The starting design was a 114-residue nanobody, modelled against a glutamine amidotransferase (possibly a single domain of it) from the Terrabacteria group.

Target: MPSNRDHLEALREADAIVREEVDKAGLTIWQYFAVVPDFRTTGVREGKHAYDWPCIIRCINTVDVMSAEVPELDWALLKRMTARVTAEVPDICRVCYDLAPKPVGTVEWE

Starting nanobody: QVQLVESGGGLVQAGGSLRLSCAASGSTDYAYQWGWYRQAPGKQRELVAAINRNGRIEYADSVKGRFTLSRDNAKNTVYLQMNSLKPEDTAVYYCNVEGLYNYWGQGTQVTVSS

This is the structural model for those sequences.
Amino acid sequence: MPSNRDHLEALREADAIVREEVDKAGLTIWQYFAVVPDFRTTGVREGKHAYDWPCIIRCINTVDVMSAEVPELDWALLKRMTARVTAEVPDICRVCYDLAPKPVGTVEWE
Amino acid sequence: QVQLVESGGGLVQAGGSLRLSCAASGSTDYAYQWGWYRQAPGKQRELVAAINRNGRIEYADSVKGRFTLSRDNAKNTVYLQMNSLKPEDTAVYYCNVEGLYNYWGQGTQVTVSS
């Protein structure tokens, strides 16, 4: 299947922001990354209605994925990542934080 | 698509050593964890060792000091050096690569005779 190069770049850019902000916060989270599913949804960019990709922030607190736990992040950190992703990554218009435990053998937001 | 190819399992006497290898074919871009799990008959699959993107390595308490996990990024391969093996280490060992795409190997049998 041919890949969407612009989608992959949005994913890379969003992931880099999440990694940077969590690293700067000094948290001891085991996994932290962005997921950019390849579908469009309503959102807001630069104060205006947009129909672009969502970004899901995913954090897993434990090493053992069989018992994965999602950490409670400070509201300020979540808002900062959201602001940066929607401002700095073209074509992303909505940011969510995924609270669901990570099931074994699944692909994130497939 | 990524395939994980495991090797190095087998039968060994207690106190012996084995080295497991897991080579990933294809891109593991966006992988966040590489590691090994094991499952003994009648038991649940359990974590043995894992390494994250930052290079932090964590081990199950039962294997600390005896097992060493390493990763060769150039070969897209992770290794598990298993020393001072005990009969309790007998299990099928599964390679795991996790991230946006989660992959498991087919498993390799490790049997430690007393």
């Amino acid at each position: 299947m041919p890949s969407n190069r612009d989608h992959l770049e949005a994913l890379r850019e969003a992931d880099a922001i999440v990694r940077e902000e969590v690293d700067k916060a000094g948290l001891t989270i085991w996994q932290y990354f962005a997921v950019v599913p390849d579908f469009r949804t309503t959102g807001v960019r630069e104060g205006k209605h947009a129909y672009d990709w969502p970004c899901i922030i995913r954090c897993i607190n434990t090493v053992d994925v069989m018992s994965a736990e999602v950490p409670e992040l400070d509201w300020a950190l979540l808002k900062r990542m959201t602001a940066r992703v929607t401002a700095e990554v073209p074509d992303i218009c909505r940011v969510c934080y995924d609270l669901a435990p990570k099931p074994v053998g699944t692909v994130e937001w497939e | 698509q990524v395939q994980l190819v495991e090797s190095g399992g087998g039968l060994v006497q207690a106190g012996g050593s084995l080295r497991l290898s897991c080579a990933a074919s294809g891109s593991t871009d966006y992988a966040y964890q590489w590691g090994w799990y094991r499952q003994a008959p009648g038991k649940q699959r359990e974590l043995v060792a894992a390494i994250n993107r930052n290079g932090r390595i964590e081990y199950a308490d039962s294997v600390k000091g005896r097992f060493t996990l390493s990763r060769d990024n150039a070969k897209n391969t992770v290794y598990l050096q298993m020393n001072s093996l005990k009969p309790e280490d007998t299990a099928v060992y599964y390679c795991n690569v996790e991230g946006l795409y989660n992959y498991w190997g087919q498993g390799t049998q490790v049997t430690v005779s007393s």

All structures and outcomes here were computed, and none was measured. Numbering runs sequentially along each chain, without an antibody scheme, and target residues are marked as such.

The nanobody lay across a strand of the target (Trp30 to Val35) and the neighboring helices and loops. CDR1 met the strand and the helical Leu11 and Arg12, while CDR2 gathered around target Trp30. CDR3 reached target Leu11, Lys102 and Thr106, and framework residues covered the target's Val63 to Val65 loop.

## Variant 1: Tyr30→Phe, Leu100→Ile

Tyr30 had packed on target Leu11 and hydrogen-bonded to Arg12, while Leu100 touched target Leu11 and Val35. Predicted binding was about the same, so the start remained the running best. Phe30 lay against target Leu8, Leu11 and Arg12, and Ile100 kept the Leu11 contact. These conservative swaps probably preserved the nonpolar cover over the helix.

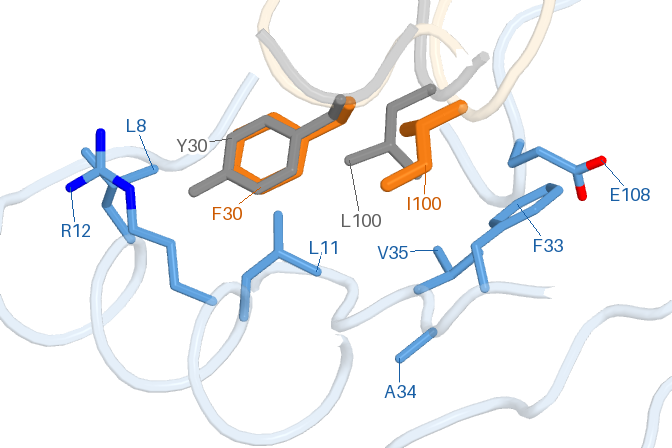
Leu100→Ile and Tyr30→Phe near target Leu8, Leu11 and Arg12, with old side chains gray, new ones orange and target residues blue. Dashes in these pictures mark polar contacts in a single prediction; the discussion ignores those that don't recur across predictions.

## Variant 2: Tyr32→His, Glu58→Gly, Leu100→Tyr

Tyr32 had rested on target Gln31 and Phe33, Glu58 on target Trp30 and Val63, and Leu100 on target Leu11 and Val35. Predicted binding was stronger, and this became the running best. In a shifted pose, His32 kept target Phe33, Gly58 made little contact, and Tyr100 packed on target His7, Leu8 and Leu11, hydrogen-bonding to His7. Broader helix coverage and removal of a charge from a nonpolar patch may both have helped.

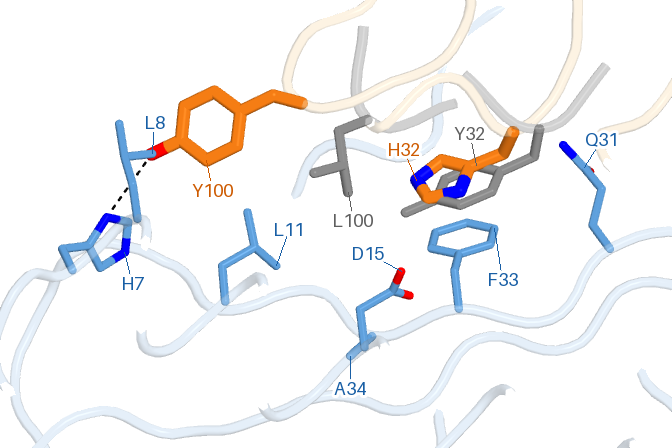
Leu100→Tyr and Tyr32→His near target His7, Leu8, Leu11 and Phe33.

## Variant 3: Ala50→Pro, Ile57→Thr, Tyr101→His, Asn102→Asp

Ala50 and Ile57 had only grazed target Trp30. Tyr101 packed on target Glu108, to which Asn102 made a backbone hydrogen bond. The set was computed to be favorable and was carried forward as the running best.

Pro50 packed on target Trp30 and Val65, and His101 hydrogen-bonded to target Glu108, while Thr57 and Asp102 made little or no steady contact. Nanobody Asp29 gained a salt bridge with target Arg12, and Tyr30 a hydrogen bond to the target's Ala34 backbone. Proline's nonpolar ring plausibly filled space that alanine could not, though no mutation was isolated.

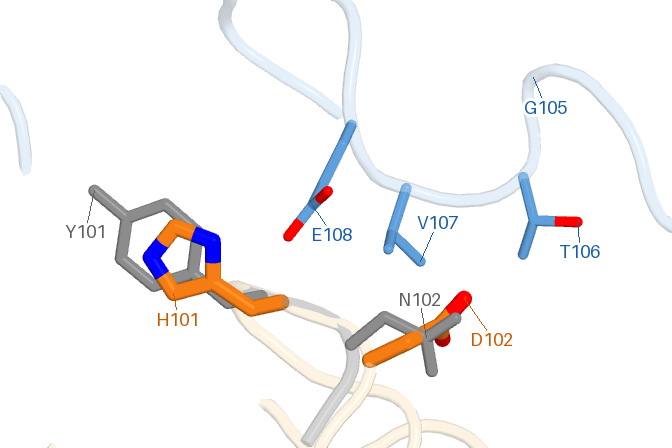
Tyr101→His and Asn102→Asp beside target Gly105 to Glu108.

## Variant 4: His32→Tyr, Arg56→Lys, Gly99→Leu, Tyr100→Leu

On the target, His32 had touched Phe33, Arg56 Trp30, and Tyr100 Leu8 and Leu11, with Gly99 skimming Val107. Predicted binding was far weaker. Tyr32, Lys56 and Leu99 kept similar contacts, but Leu100 lost target Leu8. Nanobody Tyr30 left target Leu11 and Asp15, and the Asp29 salt bridge broke, suggesting a poorer fit along the helices.

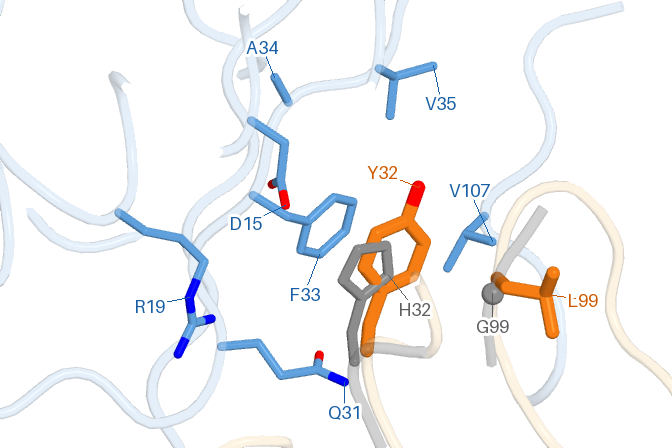
His32→Tyr and Gly99→Leu near target Gln31, Phe33 and Val107.

## Variant 5: His32→Tyr, Pro50→Ala, Tyr100→Leu

These reversions replaced the residues lying on target Phe33 (His32), Trp30 and Val65 (Pro50), and Leu8 and Leu11 (Tyr100). They were predicted to destabilize the complex. Tyr32 gained contacts, but Ala50 scarcely reached target Trp30, and Leu100 moved to target Val107 and Glu108. Lost packing on both nonpolar patches probably outweighed the gains.

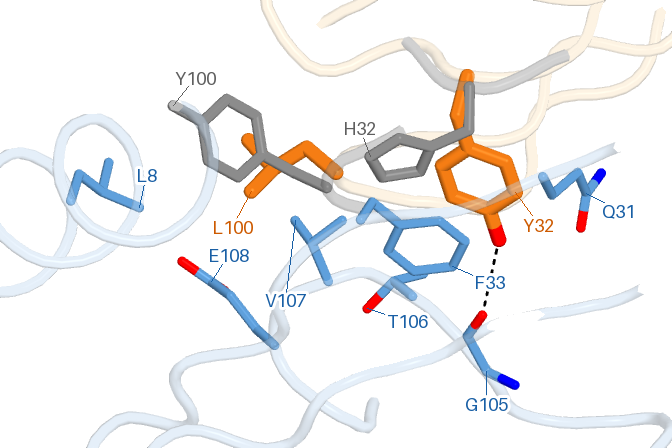
Tyr100→Leu and His32→Tyr near target Leu8, Phe33, Val107 and Glu108.

## Variant 6: Arg56→Thr, Tyr59→Ser, Gly99→Phe

Arg56 had packed on target Trp30, while Tyr59 and Gly99 brushed target Val65 and Val107, respectively. Predicted binding weakened. The replacements made much the same contacts, yet nanobody Tyr30 again left target Leu11 and Asp15. Bulk at position 99 may have disturbed the neighboring loops.

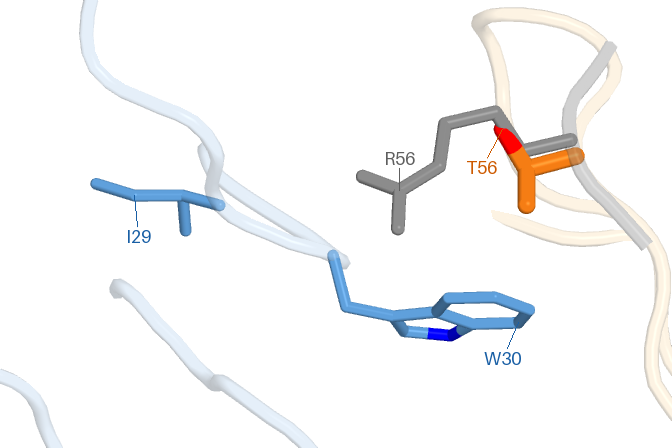
Arg56→Thr beside target Ile29 and Trp30.

## Variant 7: Tyr30→Thr, Arg53→Glu

Tyr30 had covered target Leu11 and Asp15 and bonded to the Ala34 backbone. Arg53 lay against target Arg19 despite their like charges. The pair was computed to be highly unfavorable. Glu53 did form a salt bridge with target Arg19, but Thr30 hardly reached the helix. An exposed salt bridge often gains little over solvation, and this one probably could not repay the lost packing.

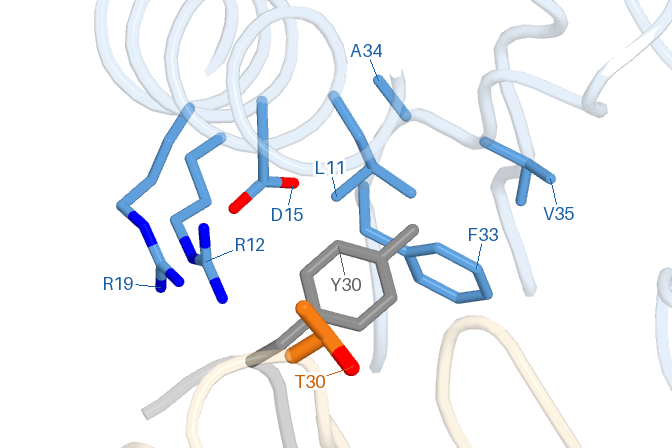
Tyr30→Thr near target Leu11, Arg12, Asp15 and Ala34.

## Variant 8: Pro50→Glu, Tyr59→Thr, Tyr100→Arg

Pro50 had sat on target Trp30 and Val65, Tyr59 at the fringe of Val65, and Tyr100 on target Leu8 and Leu11. The result was much weaker predicted binding. Glu50 lost target Val65, and Arg100 lost target Leu11 despite hydrogen-bonding to His7. Placing charges against two nonpolar patches likely carried a desolvation cost.

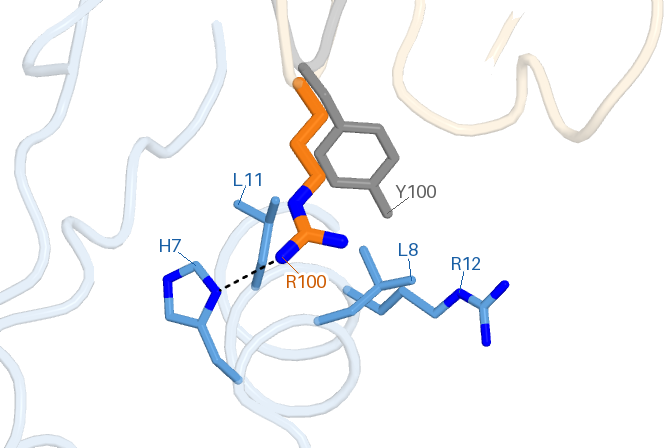
Tyr100→Arg near target His7, Leu8 and Leu11.

## Variant 9: Tyr30→Ile, Asp102→His

Tyr30 had contacted target Leu11, Asp15 and Ala34, whereas Asp102 had no steady partner. Predicted binding hardly changed, and the running best stood. Ile30 packed on target Leu11, Arg12 and Asp15, and His102 on target Gly105 to Val107. A sizable aliphatic residue seemed acceptable at position 30, although His102 may have masked a loss.

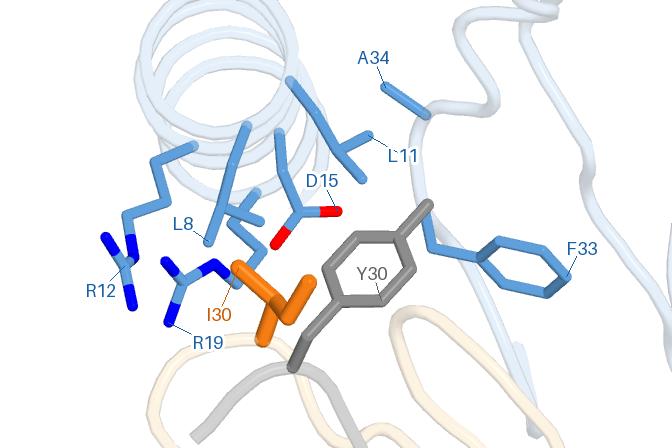
Tyr30→Ile near target Leu11, Arg12 and Asp15.

## Variant 10: Arg56→Leu, Glu98→Pro, Tyr100→Met, Asp102→Tyr

Glu98 had hydrogen-bonded to target Gln31 and formed a salt bridge with Lys102. Arg56 touched target Trp30, Tyr100 touched target Leu8 and Leu11, and Asp102 was free. The mutations were predicted to destabilize the complex severely. The variant could not be placed reliably, so its contacts were unknown. Proline may have bent CDR3 as well as removing Glu98's polar links.

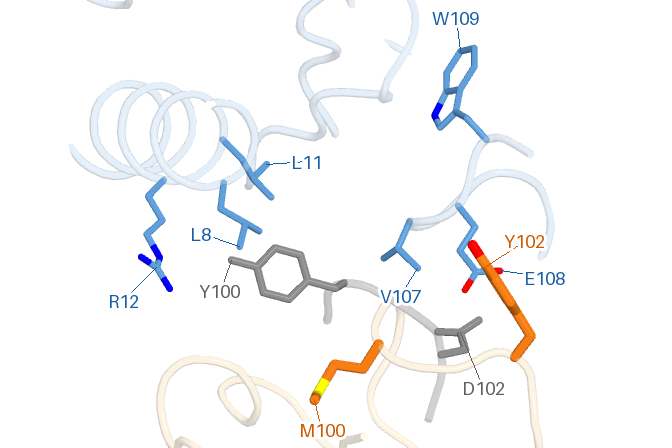
Asp102→Tyr and Tyr100→Met, laid onto the earlier design's pose, near target Leu8, Leu11, Val107 and Glu108.

## Variant 11: His32→Tyr, Thr57→Ile

His32 had packed on target Phe33, and Thr57 had grazed target Trp30. Reverting both gave weaker predicted binding. Tyr32 added a hydrogen bond to target Asp15, but nanobody Tyr30 lost its packing on Asp15 and Leu11. With Ile57 still peripheral, the larger ring at 32 was the likelier cause, perhaps by displacing its neighbor.

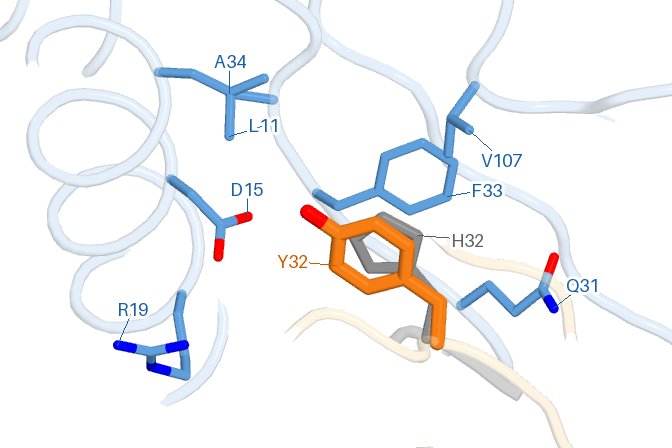
His32→Tyr near target Leu11, Asp15 and Phe33.

## Variant 12: Asp29→Phe, Arg53→Leu

Asp29 had paired with target Arg12, and Arg53 had lain on target Arg19. This combination was computed to be unfavorable. Phe29 found no lasting contact, Leu53 stayed on target Arg19, and nanobody Tyr30 lost its bond to the target's Ala34 backbone. Any relief of charge repulsion apparently fell short of the polar contacts lost.

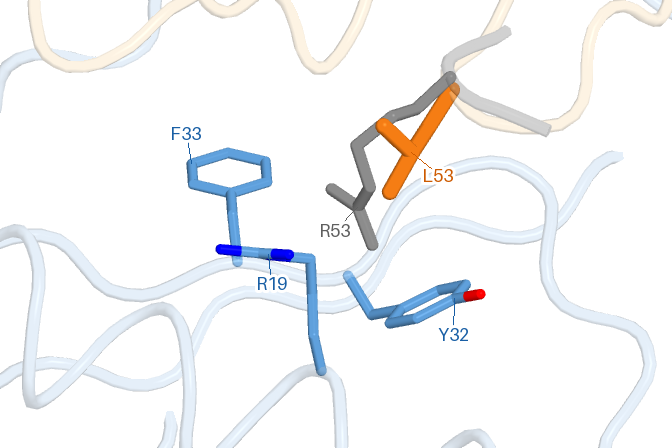
Arg53→Leu near target Arg19, Tyr32 and Phe33.

## Variant 13: His32→Tyr, Arg56→Lys, Tyr100→Leu

The old residues had touched target Phe33 (His32), Trp30 (Arg56), and Leu8 and Leu11 (Tyr100). Predicted binding was weaker. Tyr32 added target Gln31 and Val107, but Leu100 only skimmed the helix. Variant 4 differed solely by Gly99→Leu and fared worse still, which suggested a separate cost for leucine at 99.

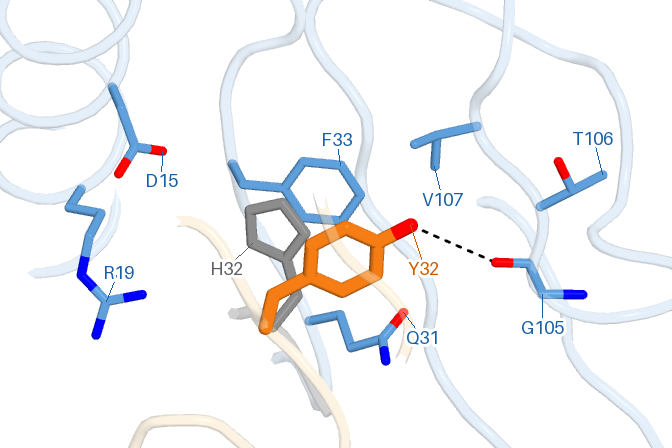
His32→Tyr near target Gln31, Phe33 and Val107.

## Variant 14: Arg56→Met, Gly58→Met

Arg56 had rested on target Trp30, with Gly58 just within reach of Trp30 and Val65. The pair was computed to be roughly neutral and was not kept. Met56 held the tryptophan contact, and Met58 packed on target Trp30 and Thr62 to Asp64. However, the pose shifted and nanobody Tyr30 lost target Asp15 and Ala34, possibly cancelling the gain.

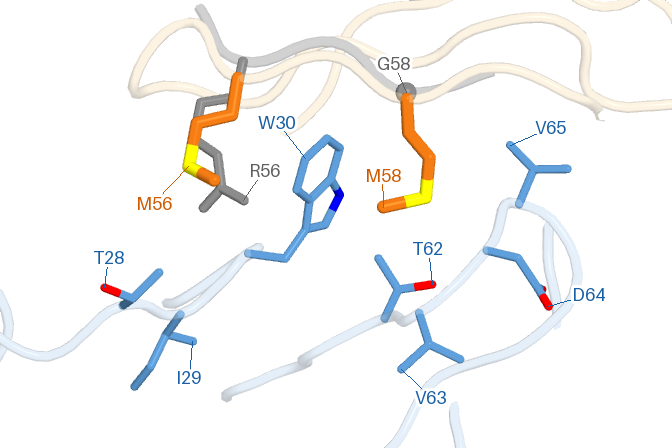
Gly58→Met and Arg56→Met near target Trp30 and Thr62 to Val65.

## Variant 15: His32→Tyr, Gln33→Glu, Arg56→Lys, His101→Phe

On the target, His32 had touched Phe33, Gln33 had bonded to Trp30 and packed on Gln31, Arg56 had lain on Trp30, and His101 had bonded to Glu108. Binding was predicted to be weaker. Glu33 hydrogen-bonded to target Trp30 and Gln31, but Phe101, lacking a side-chain donor, lost target Glu108. That loss and a loosened nanobody Tyr30 may explain the result.

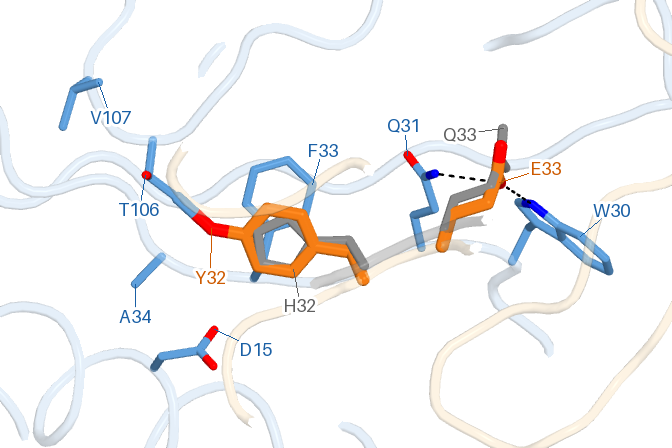
His32→Tyr and Gln33→Glu near target Trp30, Gln31 and Phe33.

## Variant 16: Asn52→Ser, Gly58→Glu, Gly99→Ile

Asn52 had packed on target Trp30 and hydrogen-bonded to its backbone, while the glycines made only glancing contacts. The trio was predicted to destabilize the complex. Ser52 lost the hydrogen bond, presumably being too short, Glu58 put a charge back against target Trp30, and Ile99 found no steady partner. Any of these could have contributed.

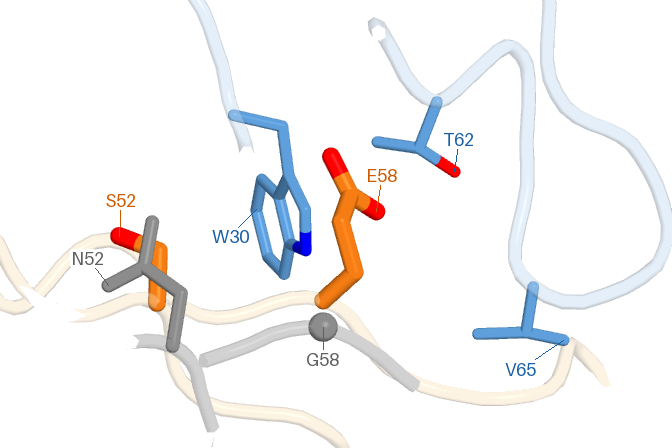
Gly58→Glu and Asn52→Ser near target Trp30, Thr62 and Val65.

## Variant 17: His32→Tyr, Pro50→Ala, Arg56→Lys, Thr57→Ile

His32 had contacted target Phe33, and the other three had surrounded target Trp30, with Pro50 also reaching Val65. Predicted binding came out weaker. Tyr32 spread onto target Gln31 and Val107, but Ala50 gave up proline's packing and nanobody Tyr30 lost its bond to target Ala34. The added contacts apparently did not compensate.

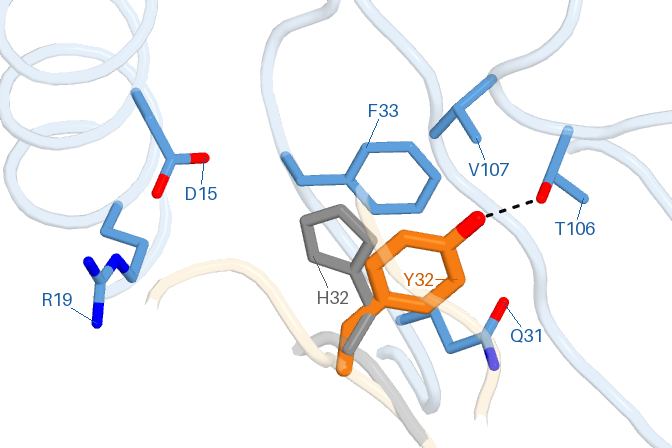
His32→Tyr near target Gln31, Phe33 and Val107.

## Variant 18: Tyr30→Phe, Arg53→Met, Glu98→Gly

Tyr30 had engaged target Leu11, Asp15 and Ala34, Arg53 target Arg19, and Glu98 target Gln31 and Lys102. Together the mutations were computed to be very unfavorable. In a shifted pose, Phe30 and Met53 still packed on the target, but Gly98 made no stable contact. Since Phe30 had been tolerated in variant 1, losing Glu98 or Arg53 was the likelier cause.

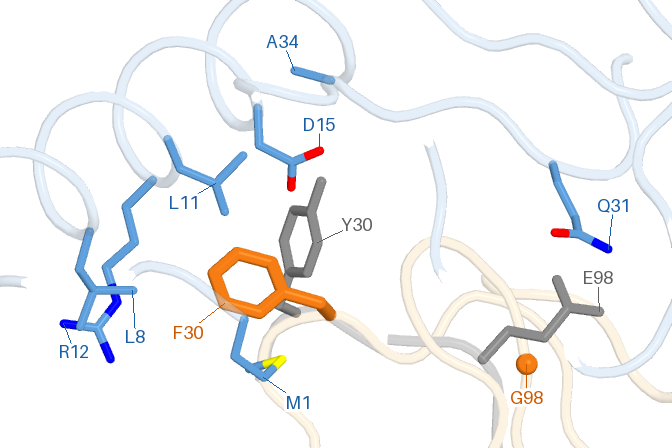
Tyr30→Phe and Glu98→Gly near target Leu8, Leu11, Arg12 and Gln31.

## Variant 19: Asn54→Gln, Gly58→Leu

Asn54 had hydrogen-bonded to target Tyr32, and Gly58 had only brushed target Trp30 and Val65. The pair was predicted to stabilize the complex and became the running best. Gln54 kept the hydrogen bond and added packing on target Tyr32, while Leu58 packed on target Trp30, Val63 and Asp64. This extra buried surface probably outweighed the loss of the Asp29 salt bridge, though the two mutations were not separated.

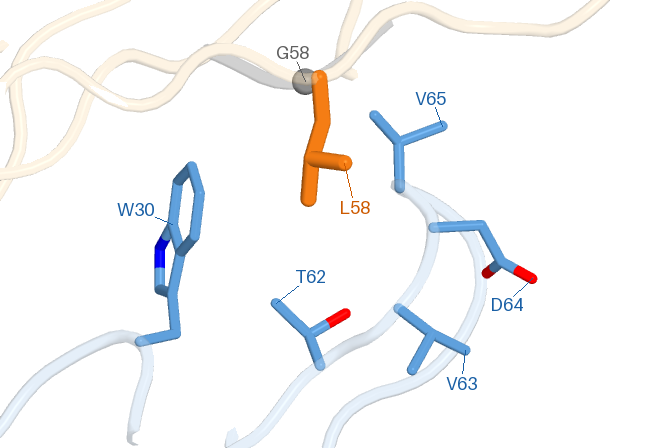
Gly58→Leu near target Trp30 and Thr62 to Val65.

## The final design and what the target favored

Variant 19 was the overall best, with far stronger predicted binding than the start and a moderately confident modelled interface. It carried Tyr32→His, Ala50→Pro, Asn54→Gln, Ile57→Thr, Glu58→Leu, Leu100→Tyr, Tyr101→His and Asn102→Asp.

Final nanobody: QVQLVESGGGLVQAGGSLRLSCAASGSTDYAHQWGWYRQAPGKQRELVAPINRQGRTLYADSVKGRFTLSRDNAKNTVYLQMNSLKPEDTAVYYCNVEGYHDYWGQGTQVTVSS

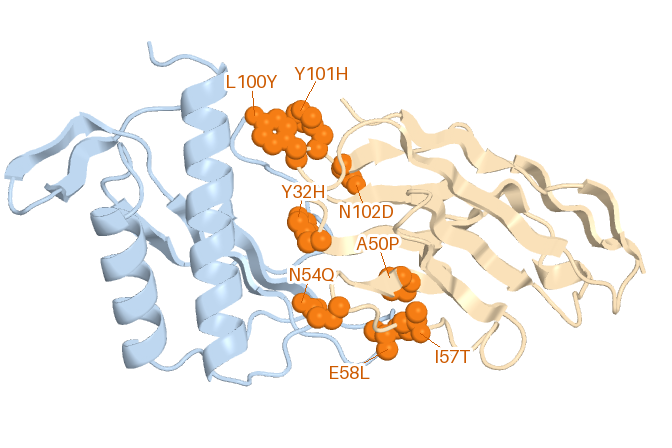
The whole final complex, with the target pale blue, the nanobody pale orange and side chains that differ from the start as orange spheres.

Because mutations always came in groups, the preferences at single positions are inferences. The predictions favored covering two nonpolar patches. Around target Trp30, Val63 and Val65, that meant the nanobody's Leu47, Pro50 and Leu58. On target Leu8 and Leu11, it meant tyrosine at nanobody position 100 and a large hydrophobic residue at 30, where tyrosine could also bond to the target backbone.

Between the patches, the predictions favored polar side chains able to reach the target's strand. These were Gln33 and Asn52 for target Trp30, Arg53 and Gln54 for target Tyr32, and Glu98 for target Gln31 and Lys102. The compact His32 suited target Phe33.

They argued against charges at nanobody positions 50, 58 and 100, threonine at 30, tyrosine at 32, bulk at 99 and removal of Glu98. Replacing Arg53 to relieve its apparent repulsion with target Arg19 never came with a predicted gain, and neither did new contacts made at the expense of the two nonpolar patches.